Antibody substitutions against an AlpA family transcriptional regulator

The target, an AlpA family transcriptional regulator from Burkholderiales: MNPPTQITYPAGALLRVSQICRNTKTGQPGLLPINRATWYKWIAAGRVPEGRKLGEKTTVWPIEQVLNIGHAADA

The starting antibody Fv, numbered sequentially along each chain: VH: EVKLEESGGGLVQPGGSLKLSCAASGFTLSDNNLSWVRQTPDKRLELVAATFVLANYLYYPDSVKGRFTISRDRAKNTLYLQMSSLKSEDTAMYYCTRIRFPGTNESSYWGQGTLVTVSA VL: DIVMTQSQKFMSTSVGDRVTVTCKASQNVYNAVAWYQQKPGQSPKGLIYSAKRRYSGVPDRFIGSGSGTDFTLTISNVQSGDLAEYFCQQQWILPFTFGAGTKLELK

Predicted starting complex, target first:
């Protein structure tokens, strides 16, 4: 089984956590097979940069910060 | 122990081609983000190719796009850089690097480098 | 492309001193900055990632600082083995660009 995996975003594209992470309540996939809790744990630990804020409640990361993850690690 | 070892550098005429190899040991190459970085004689460093595990995403800067191709051979645990239409400004030491995985404390590793000289 | 500027090409120091190498990004790169050490005849070695975090095995005297556009690498208690060239790199957006380097020399 070799499903195609494509990233259609160009270099520098800005992504929200809902595009990056799996939604564990709905099962909706993200670019990474990790959940939001893991993503924010890495940010709190300083392993992933804090995102760019585009308003009071909207935080985004460039695709490169997702690409830098490589394959998923469990929490 | 993580080790990267480059080879395949040499002297080539402008317009020529060369294929660099980077043998990896101590980790599975296909599970890691990898890049080629060159250091020109003036010591400046430039990323010239990257391959990311996620979606096999590839990146080339405009300076080499269309002339350089990064690839990997899973069976040999080896990364390649195919270079064509070489120019004098491509003269540099070429390093293979492993890009840090944020979920670990491991360093990004660099090989010893292989020298490419493009001269008439 | 994001330009990383290391305005000091050379810095003179003495063993035991404290020295600070600076790096400025042409736009906000948050904390996505790495620092590398390159000794003569050797390949670069990673020292710092995410602006402030040391790689495993890097001595505590190497201290990264900064965020946004202004970054520093401070070497306290300089030792003769620290006489090398130091490069910053932004890792925020591709291409991940490097500064031109700062060479640390003995007075």
């Amino acid at each position: 089984m070799n499903p195609p995996t494509q990233i259609t975003y160009p270099a520098g594209a800005l992504l929200r956590v809902s595009q990056i992470c799996r939604n564990t309540k709905t099962g909706q996939p993200g670019l990474l097979p990790i959940n939001r809790a893991t993503w924010y744990k890495w940010i709190a630990a300083g392993r992933v940069p804090e995102g760019r804020k585009l308003g009071e409640k909207t935080t985004v990361w460039p695709i490169e910060q997702v690409l830098n993850i490589g394959h998923a690690a469990d929490a | 122990e993580v080790k990267l070892e480059e080879s395949g550098g040499g002297l080539v005429q402008p317009g020529g081609s060369l294929k660099l190899s980077c043998a990896a040991s101590g980790f599975t190459l296909s599970d890691n983000n990898l890049s080629w970085v060159r250091q020109t004689p003036d010591k400046r460093l430039e990323l010239v190719a990257a391959t990311f595990v996620l979606a096999n995403y590839l990146y080339y800067p405009d300076s080499v796009k269309g002339r350089f191709t990064i690839s990997r051979d899973r069976a040999k645990n080896t990364l390649y850089l195919q270079m064509s239409s070489l120019k004098s400004e491509d003269t540099a030491m070429y390093y293979c690097t492993r890009i840090r995985f944020p979920g670990t404390n491991e360093s990004s590793y660099w090989g010893q480098g292989t020298l490419v000289t493009v001269s008439a | 492309d994001i330009v990383m500027t290391q305005s000091q090409k050379f810095m003179s120091t003495s063993v035991g001193d404290r020295v600070t190498v600076t790096c400025k990004a042409s736009q906000n790169v948050y904390n996505a900055v790495a620092w590398y050490q390159q000794k003569p005849g050797q390949s670069p070695k990673g020292l710092i990632y995410s602006a402030k975090r040391r790689y495993s095995g890097v001595p505590d005297r190497f201290i990264g600082s900064g965020s946004g556009t202004d970054f520093t690498l401070t070497i306290s208690n300089v030792q003769s083995g620290d006489l090398a060239e130091y490069f910053c790199q932004q890792q925020w957006i591709l291409p991940f660009t490097f500064g031109a380097g700062t060479k640390l020399e003995l007075k």

Every effect reported here rests on a computer's assessment of a predicted structure, and neither structures nor outcomes are measured.

With the starting design as the reference, what does light-chain N31F do, given that Asn31 rests against target Pro49? It is predicted to be very harmful. The variant cannot be placed reliably on the target, so its contacts are unknown. The ring may be too bulky for this spot.

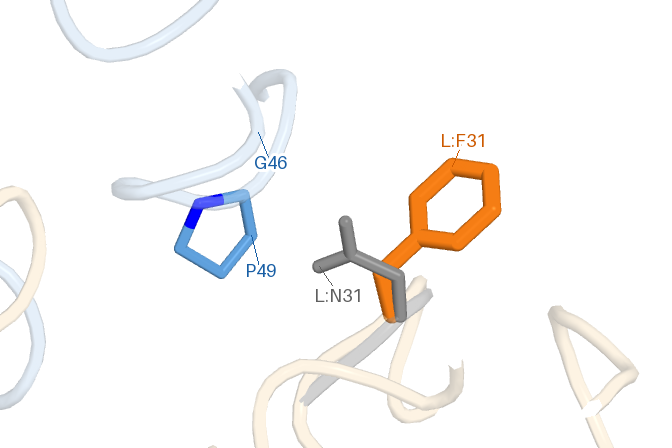
Light-chain N31F, overlaid on the earlier pose near target Gly46 and Pro49, with the old side chain gray, the new one orange and target residues blue. In every panel, a dashed line is a polar contact in that particular model; only those that persist from model to model count as bonds in the text.

Light-chain Trp92 lies against target Pro49, Pro62 and Gln65, and its backbone hydrogen-bonds to Gln65. How does W92N fare? The substitution is expected to reduce affinity. Asn92 keeps the backbone bond but loses the packing, which suggests that the broad indole ring matters.

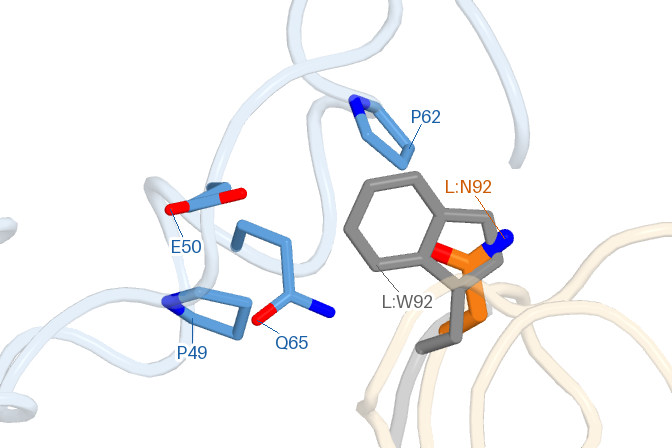
Light-chain W92N with target Pro49, Glu50, Pro62 and Gln65.

What follows from light-chain A32V, where the alanine makes no lasting target contact? This step is predicted to be helpful and becomes the reference. Val32 reaches target Pro49, and its extra methyl groups probably fill a gap beside that nonpolar ring. This seems to outweigh two contacts lost elsewhere, with target Ala45 and Asn68.

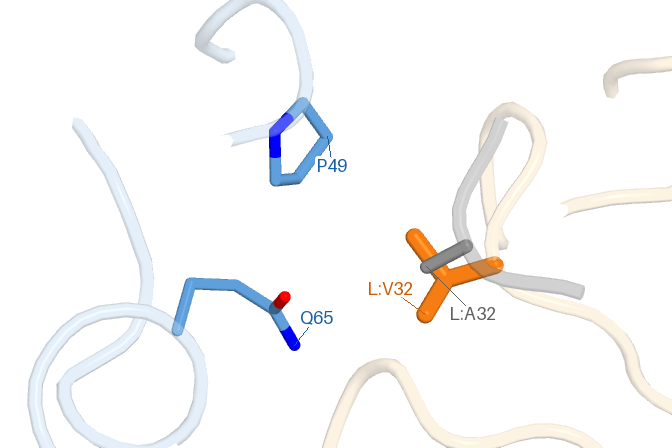
Light-chain A32V with target Pro49 and Gln65.

Heavy-chain Val53 only grazes target His71. Does V53Q make a difference? It is predicted to be harmless but no better, so the valine stays. Gln53 leans on His71 and hydrogen-bonds to its backbone, perhaps gaining little over the bonds it could make with water.

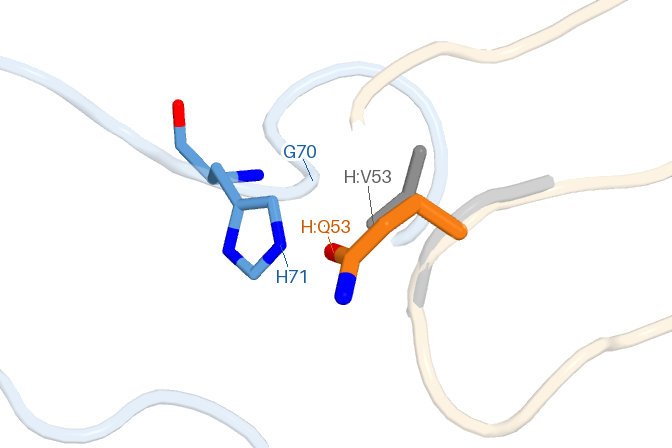
Heavy-chain V53Q with target Gly70 and His71.

What happens when light-chain V32Y replaces the valine now touching target Pro49? Predicted affinity falls sharply. Tyr32 contacts both Pro49 and target Gln65, while heavy-chain contacts with Asn68 shift. The space likely suits a small branched side chain and is crowded by a ring.

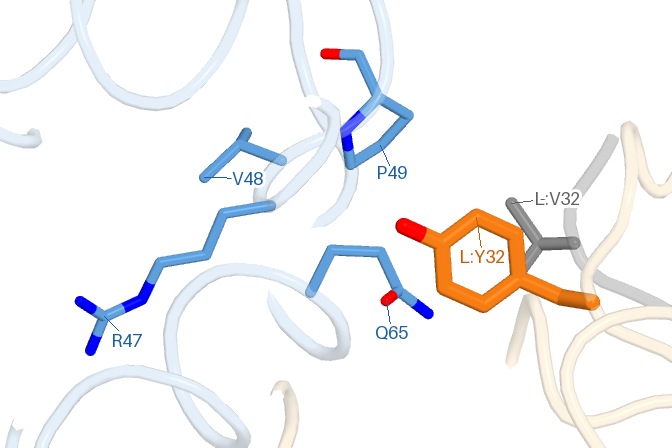
Light-chain V32Y with target Arg47, Val48, Pro49 and Gln65.

Light-chain Ile93 sits against target Pro62 and Glu64. What is the effect of I93R? It is predicted to be harmful. Arg93 keeps both contacts and adds target Gly12, but forms no salt bridge with Glu64. A flexible, charged side chain may fit here less well than compact isoleucine.

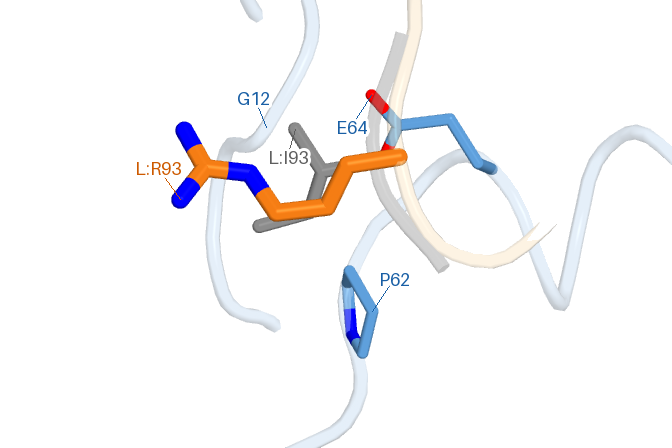
Light-chain I93R with target Gly12, Pro62 and Glu64.

In the current reference, heavy-chain Pro102 has no consistent target contact. How does P102F turn out? It is expected to enhance affinity and is carried forward. Phe102 spreads over target Arg47, Val48 and Pro49, probably burying surface that the short proline ring could not reliably cover.

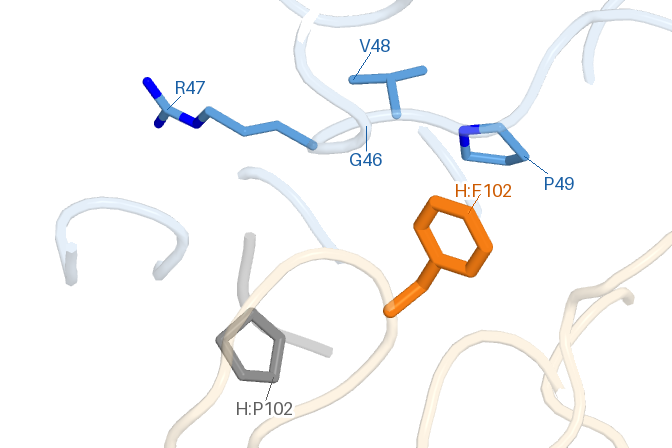
Heavy-chain P102F with target Gly46, Arg47, Val48 and Pro49, the old binder overlaid on the new pose.

What comes of light-chain F96Y, which adds a hydroxyl to a ring lying against target Glu64? The prediction is that it is harmful. Tyr96 retains that contact and hydrogen-bonds to target Asn68, while heavy-chain Phe101 gains contacts. These gains do not explain the result, though the hydroxyl may be costly to accommodate.

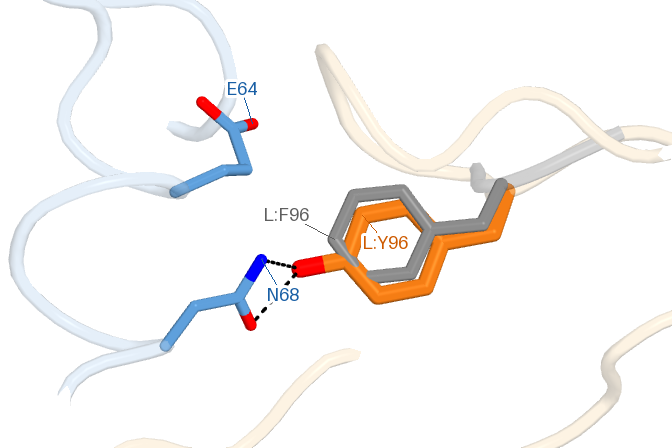
Light-chain F96Y with target Glu64 and Asn68.

Light-chain Tyr30 leans on target Arg52. How does Y30Q compare? It is predicted to be helpful, giving a new reference. Gln30 trades that contact for hydrogen bonds to the backbone of target Glu50 and Gly51, and the backbone of heavy-chain Arg100 gains a bond to target Asn68. A flexible amide seems well suited to the loop's exposed peptide groups.

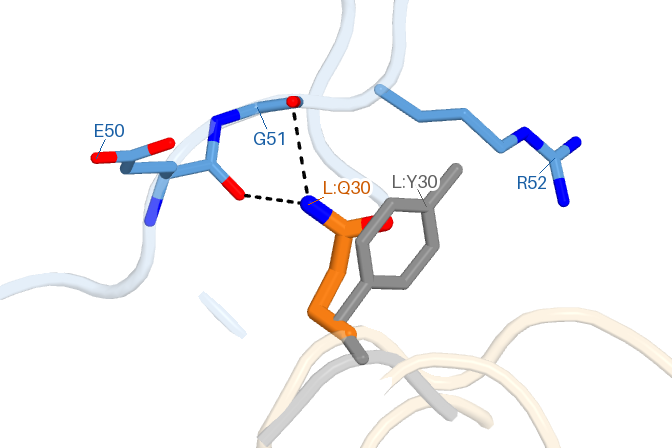
Light-chain Y30Q with target Glu50, Gly51 and Arg52.

Does heavy-chain N105G matter, when Asn105 holds no regular contact with the target? Expected affinity is essentially unchanged, and the reference stands. Gly105 makes no such contact either. The bond from heavy-chain Arg100 to target Asn68 disappears, which hints that it contributes little.

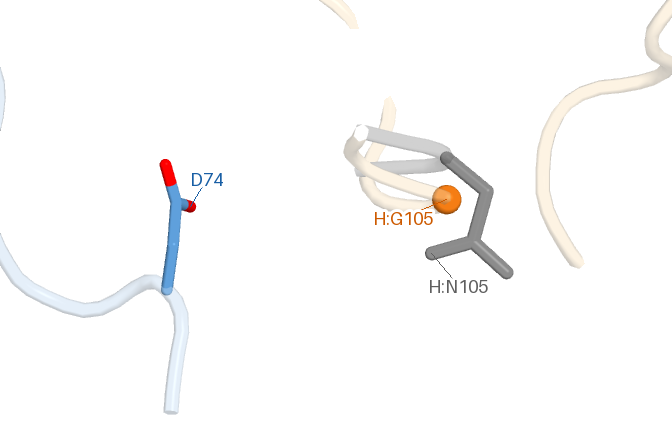
Heavy-chain N105G with target Asp74.

Heavy-chain Asp31 just brushes target His71. What does lengthening it through D31E do? The substitution is predicted to be harmless, without benefit, and is not kept. Glu31 only skims target Gly70 and His71, although heavy-chain Asn32 and Asn33 now meet the histidine. Either acid probably stays mostly in solvent.

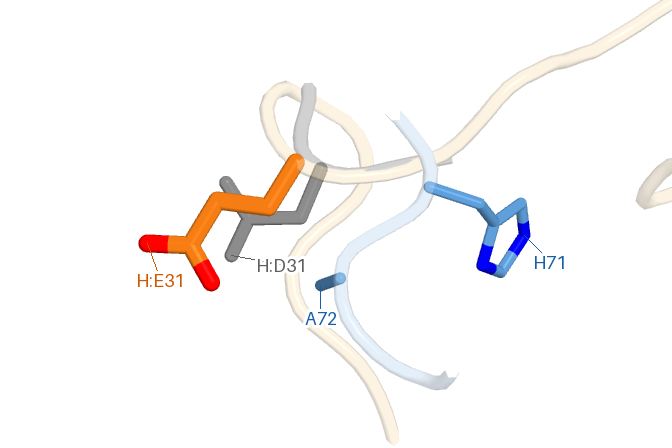
Heavy-chain D31E with target His71 and Ala72.

How does light-chain F96W perform in place of the phenylalanine against target Glu64? It is expected to reduce affinity. Trp96 loses that packing and scarcely reaches target Asn68. Taken with the tyrosine result, this suggests a site that fits phenylalanine and resists larger, more polar rings.

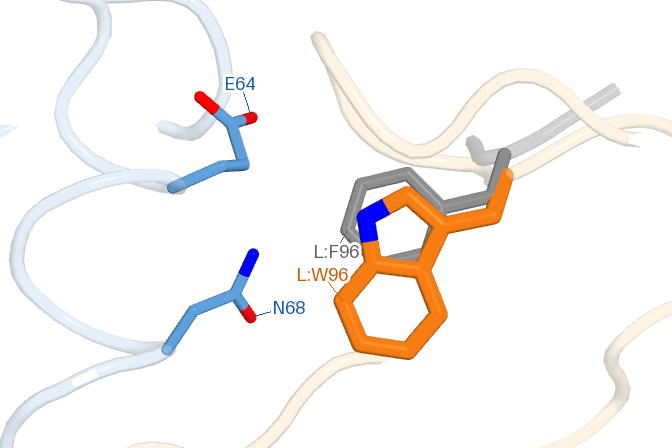
Light-chain F96W with target Glu64 and Asn68.

Heavy-chain Tyr57 contacts target Ile7 and Leu67 and hydrogen-bonds to the backbone of Tyr9 and Ala11. What results from Y57T? This step is predicted to be harmful. Thr57 keeps only Leu67, and heavy-chain Tyr59 loses touch with target Ala11. Threonine also has a hydroxyl, but is probably too short to span the nonpolar patch and reach the backbone beyond.

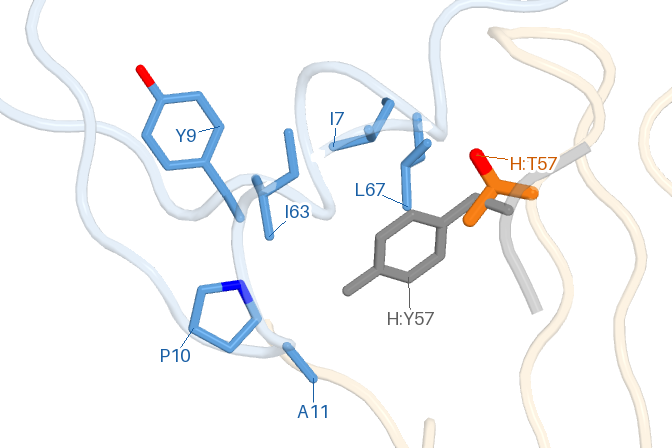
Heavy-chain Y57T with target Ile7, Tyr9, Pro10, Ala11, Ile63 and Leu67.

What about heavy-chain V53T, with Val53 now lacking any stable target contact? No real change in affinity is predicted, so the reference remains. Thr53 also stays clear of the target. With valine, glutamine and threonine faring alike, this position appears tolerant.

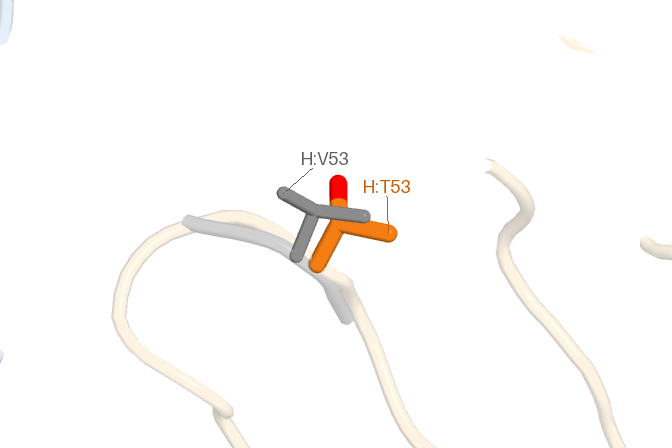
Heavy-chain V53T, with no target residue near enough to draw.

Light-chain Arg53 has no persistent target contact in the reference. Does R53Y alter anything? It is predicted to be harmless, with no gain, and is not adopted. Tyr53 finds no lasting partner either, so the positive charge seems dispensable and the ring apparently has nothing to cover.

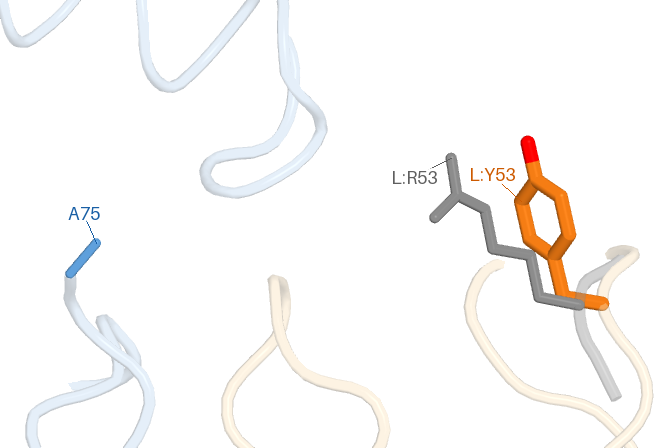
Light-chain R53Y with target Ala75.

What does light-chain W92D do to the position that covers target Pro49, Pro62 and Gln65? A reduction in affinity is expected. Asp92 keeps the backbone bond to Gln65 and forms a salt bridge with target Arg52, but the packing is gone, as is the bond from light-chain Gln30 to target Glu50. As with asparagine, a small polar group seems a poor exchange for the indole.

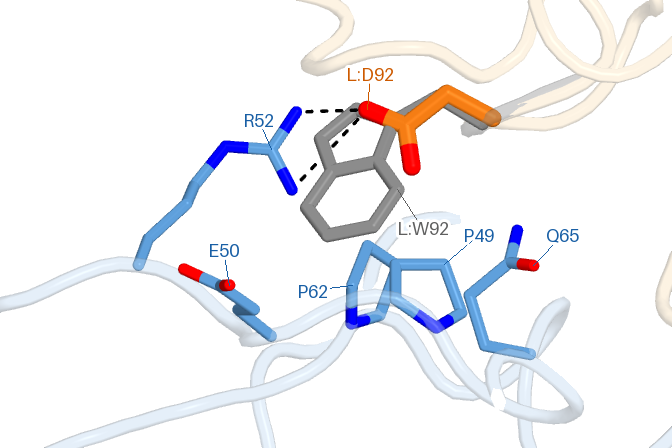
Light-chain W92D with target Pro49, Glu50, Arg52, Pro62 and Gln65.

The best design combines light-chain Y30Q+A32V with heavy-chain P102F. Its modelled interface is confident, and its predicted binding is far better than that of the starting design.

Its sequence: VH: EVKLEESGGGLVQPGGSLKLSCAASGFTLSDNNLSWVRQTPDKRLELVAATFVLANYLYYPDSVKGRFTISRDRAKNTLYLQMSSLKSEDTAMYYCTRIRFFGTNESSYWGQGTLVTVSA VL: DIVMTQSQKFMSTSVGDRVTVTCKASQNVQNVVAWYQQKPGQSPKGLIYSAKRRYSGVPDRFIGSGSGTDFTLTISNVQSGDLAEYFCQQQWILPFTFGAGTKLELK

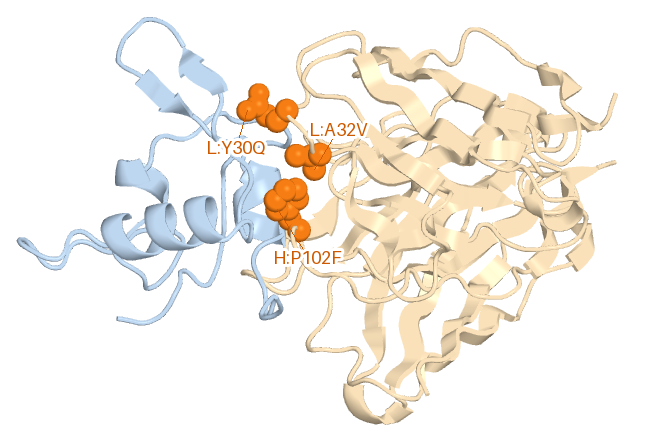
The final complex, with the target pale blue, the binder pale orange and side chains that differ from the start as orange spheres.

What, then, does this target want? The predictions favor well-fitted nonpolar cover around target Pro49: phenylalanine at heavy-chain 102, a small branched valine at light-chain 32, and tryptophan at light-chain 92, bridging to target Pro62 and Gln65. Beside it, the backbone of target Glu50 and Gly51 suits glutamine at light-chain 30.

Around target Glu64, they favor isoleucine at light-chain 93 and phenylalanine at 96. At target Ile7 and Leu67, they favor tyrosine at heavy-chain 57, whose ring packs while its hydroxyl reaches backbone. Heavy-chain Phe52 and Leu54 also cover that patch, and the backbone of light-chain 91, 92 and 94 bonds to target Glu64 and Gln65, though these contributions are not tested separately.

The predictions argue against phenylalanine at light-chain 31, tyrosine at 32, small polar residues at 92, arginine at 93 and larger rings at 96, and against shortening heavy-chain Tyr57. The substitutions tried at heavy-chain 31, 53 and 105 and light-chain 53 matter little. An added hydrogen bond or salt bridge does not by itself improve predicted affinity, especially when it costs good packing.